A minibinder for a Fusobacterium PTS sugar transporter subunit IIA

The target is PTS sugar transporter subunit IIA from Fusobacterium sp., possibly a single domain of it: MLKEILGNRINIVENVKDWEDAIRTAAKPLVDDLSVKESYLDAMINNVKKYGTYIVVASKVAMPHSRPEDGVNKNCLALLKINEGVFFGDDTDEEDRVHLVFVLGTTDNDSHINTLTQLMEVIDDEEKIDRLSEAKTVSEITELL

The starting design is a 63-residue minibinder: MFVAEIREVGDYYEGVIYDLSDGEPRIAFYIEVPRSPDAREKLEEIMRILRRTLRRREARRAR

Here is the predicted structure of the unmutated complex.
């Protein structure tokens, strides 16, 4: 279950400065618990600068990620819910406003693709995404996952 | 229009979704996963879901 993979790495903020701040804020619990190195955050940010919006995977949802060798110590996932949302890149289309940032870290071992599969099932569920985007507490978020 | 491809690249499977809406292909999604016995099949399912969510987002944008 995603709840078990996420653990205590679910956070809610009112706003962030920009998409870069969104990624850094969302990934902070993973740096703090040593799931990833600072270099992984840098890699994810550089990927957005290089490839653009490739990490916005559904309405309201971004999934920042990079290669395991960029600094992942163990399979991990963190979720930041941004109440006011933030645009990724310089896009101002309302469909590009992101409220849910799932930072994904995967290692070179076989178990990581199961985390990705479970995450895909959540982002494929439009009703659940809408409810997650409207949640006001971490408890509400965990009950939906 | 989104098109998904999976390629073997060294010790990895590479999953790419191209957005073909504007003539020149643009990368809409990219991931590398290590090769393992069932990684390709799982990645195929992941790519199917992502094509669907990207198409839904594009359809909402067009309205």
């Amino acid at each position: 279950m995603l709840k078990e993979i996420l653990g205590n790495r679910i956070n809610i903020v009112e706003n962030v400065k920009d998409w870069e701040d969104a990624i850094r804020t969302a990934a902070k619990p993973l740096v703090d618990d040593l799931s990833v190195k600072e270099s992984y955050l840098d890699a994810m940010i550089n990927n957005v600068k290089k490839y653009g919006t490739y990490i916005v995977v559904a309405s309201k949802v971004a999934m920042p990620h990079s290669r395991p060798e960029d600094g992942v110590n163990k399979n991990c996932l963190a979720l930041l819910k941004i109440n006011e949302g933030v645009f990724f890149g310089d896009d101002t289309d309302e469909e590009d406003r992101v409220h849910l940032v799932f930072v994904l870290g995967t290692t070179d071992n076989d178990s990581h693709i199961n985390t990705l599969t479970q995450l895909m099932e959540v982002i494929d569920d439009e009703e659940k995404i809408d409810r997650l985007s409207e949640a006001k507490t971490v408890s509400e978020i965990t009950e939906l996952l | 229009m989104f098109v998904a491809e999976i390629r073997e690249v060294g010790d990895y499977y590479e999953g790419v979704i191209y957005d073909l809406s504007d003539g020149e292909p643009r990368i809409a999604f990219y991931i590398e996963v290590p090769r393992s016995p069932d990684a390709r099949e799982k990645l195929e399912e992941i790519m199917r879901i992502l094509r669907r969510t990207l198409r839904r987002r594009e359809a909402r944008r067009a309205r």

The binder's third strand runs along target His65 and Arg67. Its helix crosses a hydrophobic patch formed by target Val57, Ile113, Leu116 and Met120, then brings arginines to target Asp93, Glu95, Asp96, Asp124 and Glu126. The structures are computed, and the binding outcomes are predictions with no affinity measurements behind them.

Each candidate is built on the current lead, initially the starting design, and compared with it. Replacements are always in the binder.

The first candidate changes Ala28 to Ile and Arg52 to Trp. Ala28 grazes target Tyr54, while Arg52 forms a salt bridge with target Asp124. The pair makes for a much worse predicted binder. Ile28 adds little contact and Trp52 only brushes Asp124, so the missing charge pair is a plausible cause.

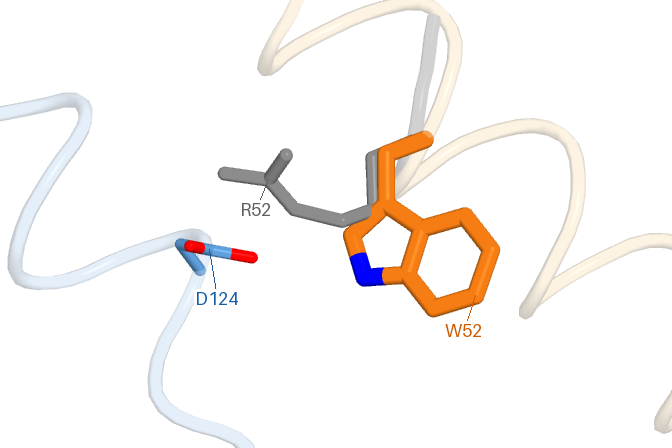
Arg52 to Trp beside target Asp124, with the old side chain gray, the new one orange and target residues blue. Only one of the repeated predictions is pictured each time, with dashes for its possible hydrogen bonds; the text follows the consensus of the predictions, so the two can differ.

Next come Ile31 to Leu, Ile46 to Leu, Ile49 to Arg and Arg51 to Gln. The isoleucines cover target His65, Ile113, Leu116, Met120 and Asp124; Arg51 has no stable partner. These are predicted to leave a far poorer binder. Arg49 pairs with Asp124, but binder Arg52 loses that bridge, suggesting competition for the carboxylate. The leucines also let go of His65 and Ile113.

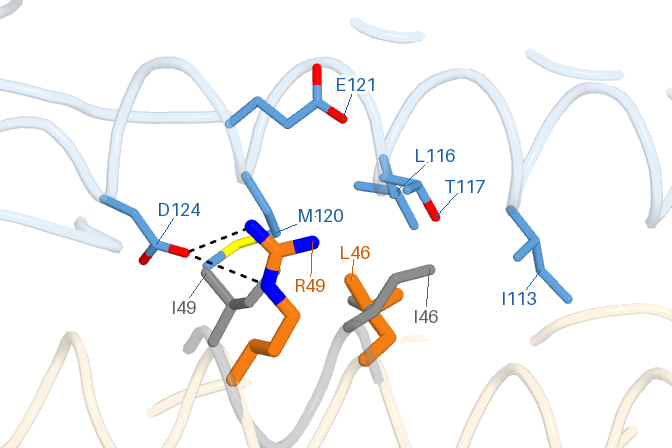
Ile46 to Leu and Ile49 to Arg near target Ile113, Leu116, Met120 and Asp124.

Another candidate takes Phe29 to Trp and Leu43 to Gln. Phe29 rests against target Val57, Met63 and His65, and Leu43 skims target Ile113. Predicted binding is much looser. The contacts persist and offer no explanation, though a bulkier ring or a polar residue at 43 might strain the binder's fold.

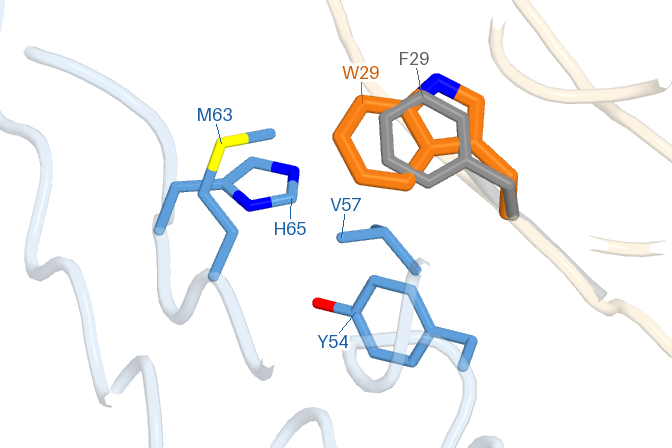
Phe29 to Trp among target Tyr54, Val57, Met63 and His65.

Phe29 to Leu comes with Lys42 to Ala, Arg56 to Lys and Arg61 to Lys. Lys42 hydrogen-bonds to target Asn114; Arg56 bridges to target Asp124 and Glu126, and Arg61 to target Asp93 and Asp96. The result is a worse binder in the prediction. Leu29 keeps only target Val57, the Asn114 bond disappears, and the lysines lose the bridges to Glu126 and Asp93. Arginine's broad guanidinium probably spans neighboring acids better.

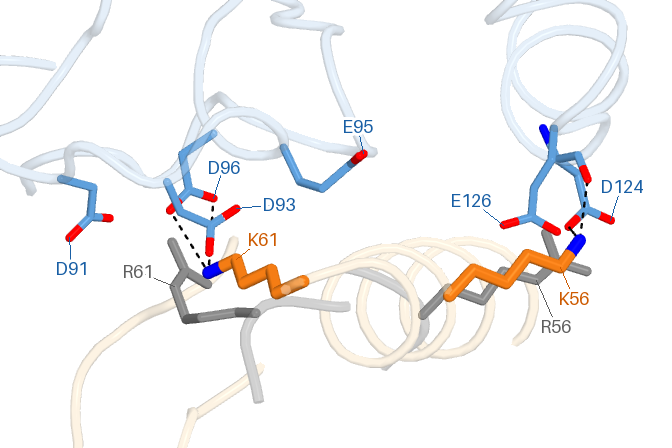
Arg56 to Lys and Arg61 to Lys near target Asp93, Glu95, Asp96, Asp124 and Glu126.

Ile31 to Leu returns alongside Ala39 to Ser, Thr53 to Leu and Arg60 to Lys. Ile31 contacts target His65 and Leu116, and Ala39 grazes target Ile113. Thr53 hydrogen-bonds to the target's Val57 backbone, while Arg60 engages target Ser59 and Glu95. The set is expected to weaken binding. Leu53 extends to target Asp124 and Lys60 redirects its bridge to target Glu126. The lost hydrogen bonds to Val57 and Ser59 may matter, though neither loss is isolated.

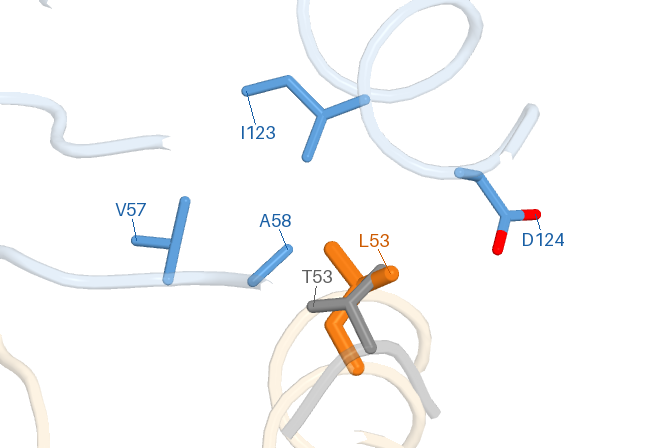
Thr53 to Leu near target Val57, Ala58, Ile123 and Asp124.

Now consider Glu32 to Gln with Arg57 to Lys. Glu32 pairs with target Arg67 but sits near the like charge of target Glu69; Arg57 bridges to target Asp96. Predicted binding is essentially indistinguishable, and the lead stays. Gln32 hydrogen-bonds to Arg67, perhaps giving up attraction and repulsion in equal measure, while Lys57 preserves the Asp96 bridge.

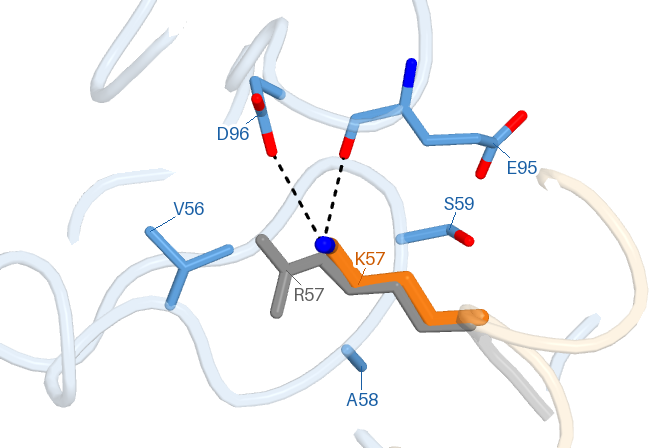
Arg57 to Lys beside target Val56, Ala58, Ser59, Glu95 and Asp96.

Leu50 to Glu and Arg56 to Phe alter a hydrophobic contact with target Val57 and Met120 and the bridges to target Asp124 and Glu126. They make for a much weaker modelled binder. Glu50 puts a carboxylate against nonpolar side chains, and Phe56 lies against acids it cannot neutralize. Either mismatch could be costly.

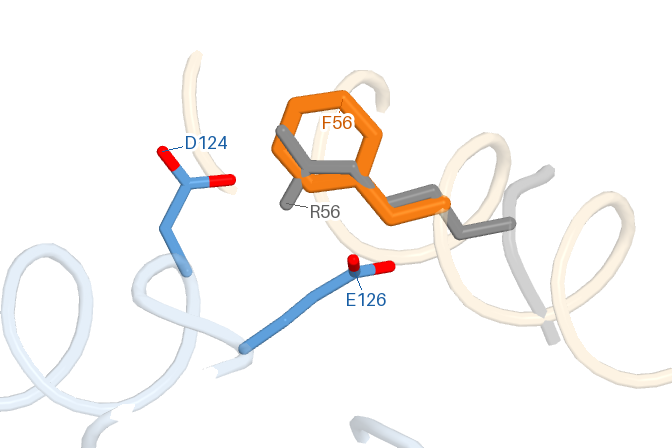
Arg56 to Phe beside target Asp124 and Glu126.

The next candidate combines Ala28 to Arg, Leu50 to Met, Leu54 to Val and Arg60 to Leu. Ala28 lies at the edge of target Tyr54, both leucines touch target Val57, and Arg60 bonds to target Ser59 and Glu95. This is predicted to leave a poorer binder. Arg28 gains little and Met50 keeps its contacts, but Val54 falls short of the target and Leu60 forfeits the polar bonds, which likely contributes.

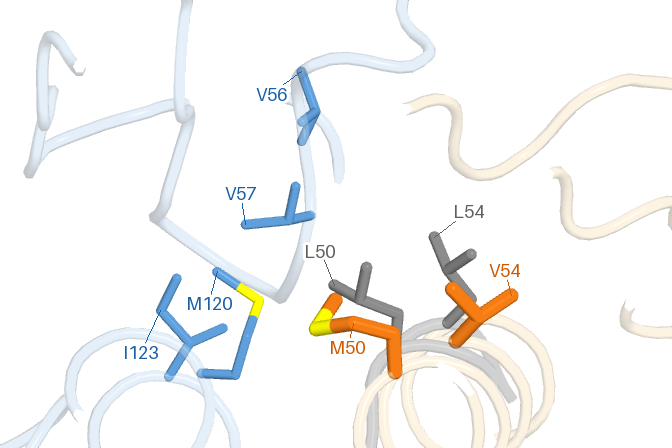
Leu50 to Met and Leu54 to Val near target Val56, Val57, Met120 and Ile123.

Ala39 to Arg and Lys42 to Arg both lie by target Ile113, where Lys42 also bonds to target Asn114. Computed binding is far looser. The complex cannot be modelled reliably, so crowding by the larger side chains is only a guess.

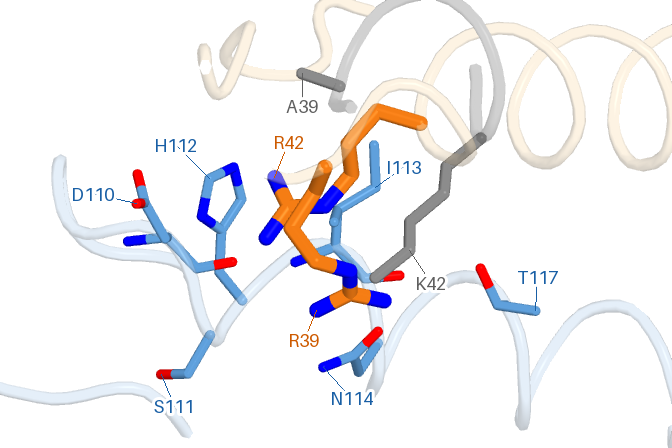
Ala39 to Arg and Lys42 to Arg, laid onto the earlier design's pose near target Asp110, Ile113 and Asn114.

Ile27 to Leu is paired with Glu32 to Gln. Ile27 only skirts target Tyr51 and Tyr54, and Glu32 sits between target Arg67 and Glu69. Together they make for a better predicted binder, which becomes the current lead. Leu27 settles against both tyrosines, while Gln32 merely brushes Arg67. Since Gln32 appeared earlier in a neutral pair, leucine's fit against the rings is the likelier source of the gain.

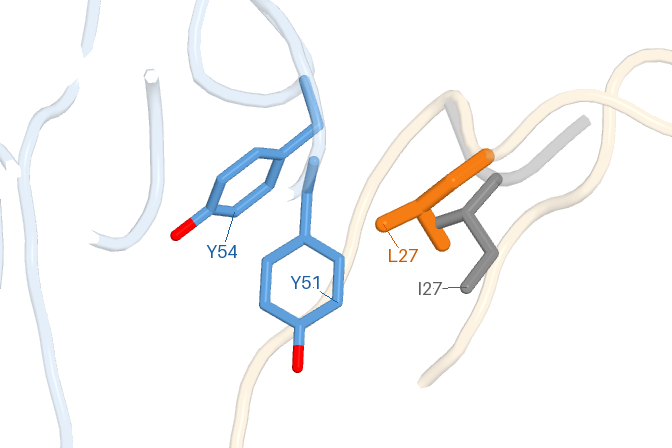
Ile27 to Leu beside target Tyr51 and Tyr54.

On this background come Ala28 to Pro and Arg61 to Val. Ala28 grazes target Tyr54, and Arg61 bridges to target Asp93 and Asp96. They are predicted to leave a far poorer binder. Pro28 meets Tyr54 more fully, but Val61 loses the salt bridges. Proline, lacking an amide hydrogen, may also disturb the strand.

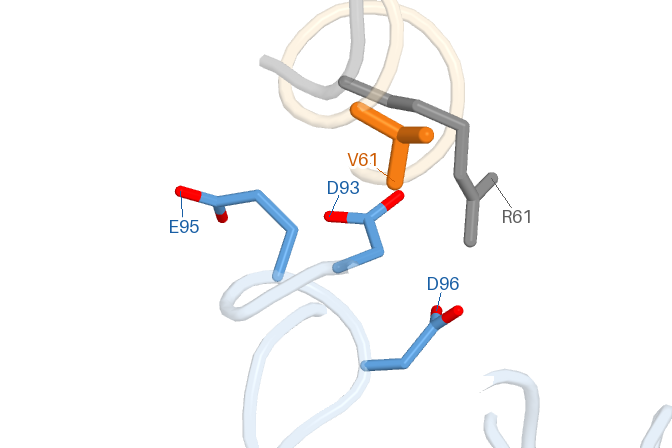
Arg61 to Val near target Asp93, Glu95 and Asp96.

Lys42 to His and Thr53 to Gly replace the residues that bond to target Asn114 and the target's Val57 backbone. Predicted binding is much looser. Both bonds vanish, and Gly53 abandons target Ala58 and Ile123, probably leaving a gap and a less stable helix.

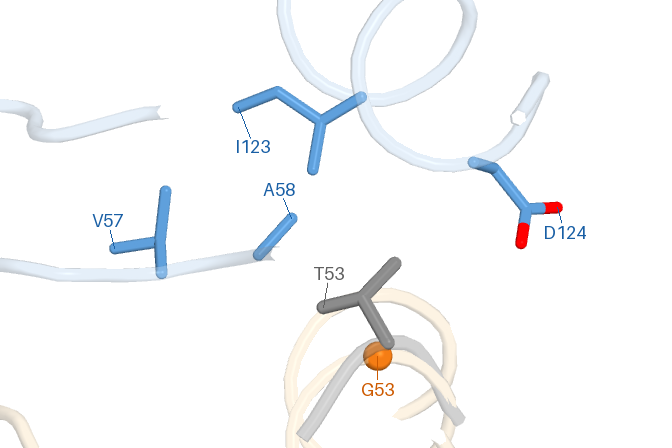
Thr53 to Gly near target Val57, Ala58, Ile123 and Asp124.

Then come Arg7 to Val, Tyr30 to Glu, Leu50 to Gly and Thr53 to Leu. Arg7 has no lasting target contact, and Tyr30 touches target Tyr54 and bonds through the backbone to target His65. Leu50 and Thr53 both meet target Val57. The combination makes for a better binder in the prediction and becomes the current lead.

Glu30 adds a hydrogen bond to His65, and Leu53 covers target Ala58, Ile123 and Asp124. Gly50 makes little contact, while binder Phe29 exchanges target Met63 and His65 for Met120. Leu53 previously appeared in a losing set that retained Leu50, so glycine may make room for repacking, but no replacement can be credited alone.

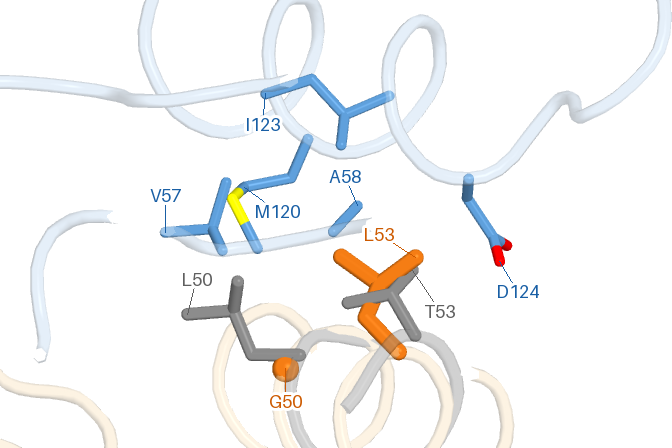
Leu50 to Gly and Thr53 to Leu near target Val57, Ala58, Met120, Ile123 and Asp124.

The following candidate changes Tyr12 to Phe and Ile46 to Leu. Tyr12 now touches target Pro68 and Asp108, and Ile46 touches target Ile113, Leu116, Thr117 and Met120. Predicted binding is about unchanged, and the lead stands. Phe12 adds target Thr107 while Leu46 releases Ile113, apparently preserving enough packing overall.

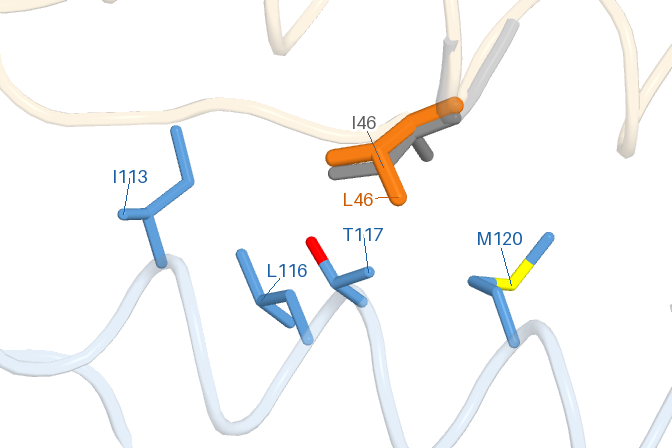
Ile46 to Leu among target Ile113, Leu116, Thr117 and Met120.

Leu27 to Phe and Ile46 to Val act at the target's tyrosine pair and hydrophobic patch, respectively. Computed binding is far looser. Phe27 keeps both tyrosines, but Val46 loses target Ile113 and Thr117, and binder Glu30 loses its added bond to target His65. Valine may underfill the patch, or the larger ring may displace the strand.

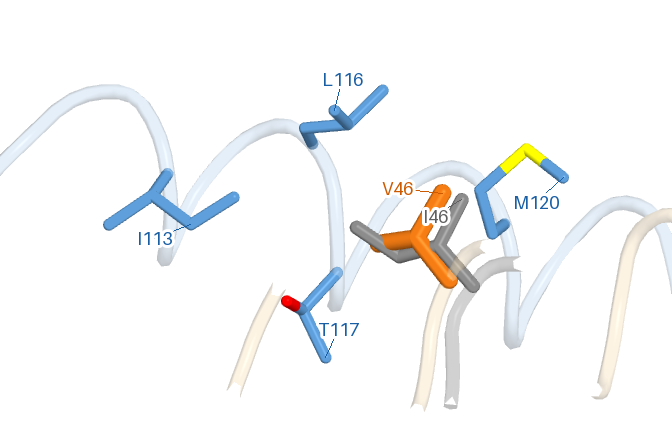
Ile46 to Val among target Ile113, Leu116, Thr117 and Met120.

Arg40 to Leu, at a position with no consistent target contact, accompanies Ile46 to Leu on the hydrophobic patch. The predicted binder is about as good, so the lead is retained. Leu40 stays clear of the target. Leu46 keeps only target Leu116 and Met120, just as valine did, so contacts alone do not explain the difference.

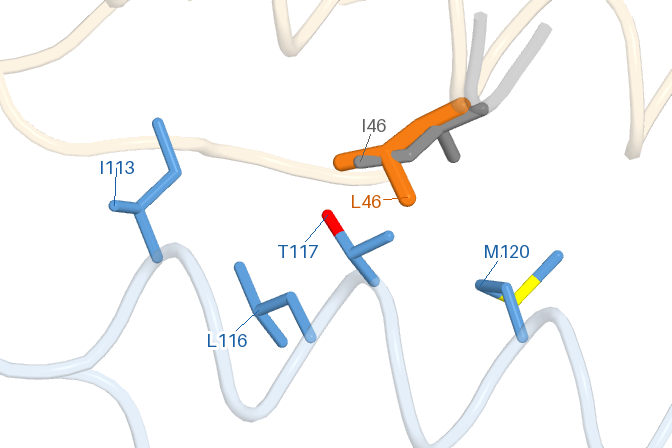
Ile46 to Leu near target Ile113, Leu116, Thr117 and Met120.

The best design carries Arg7 to Val, Ile27 to Leu, Tyr30 to Glu, Glu32 to Gln, Leu50 to Gly and Thr53 to Leu. It is predicted to bind better than the start, with a confidently modelled interface: MFVAEIVEVGDYYEGVIYDLSDGEPRLAFEIQVPRSPDAREKLEEIMRIGRRLLRRREARRAR

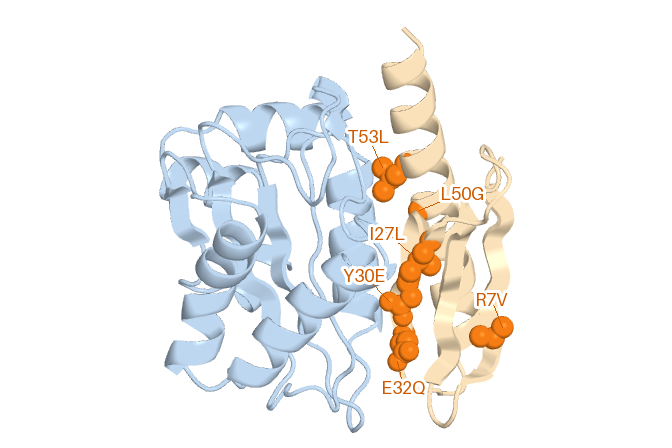
The final complex, with the target pale blue, the binder pale orange and side chains that differ from the start as orange spheres.

For this target, the predictions favor a hydrophobic center with positive charge toward the helix end, though every lesson comes from combined replacements. On the strand, they favor Leu27 against target Tyr51 and Tyr54, Phe29 against target Val57 and Met120, and hydrogen bonding from position 30 to target His65. Position 32 need not be charged. On the helix, they favor Lys42 by target Asn114, Ile or Leu at 46, Ile49 against target Met120, and Leu53 in the company of Gly50 and Glu30. Arginines at 52, 56, 60 and 61 suit the target's acids, while 57 appears to accept lysine. They argue against stripping those charges, putting an acid into the hydrophobic patch, enlarging 39 and 42 together, or shrinking 53 to glycine.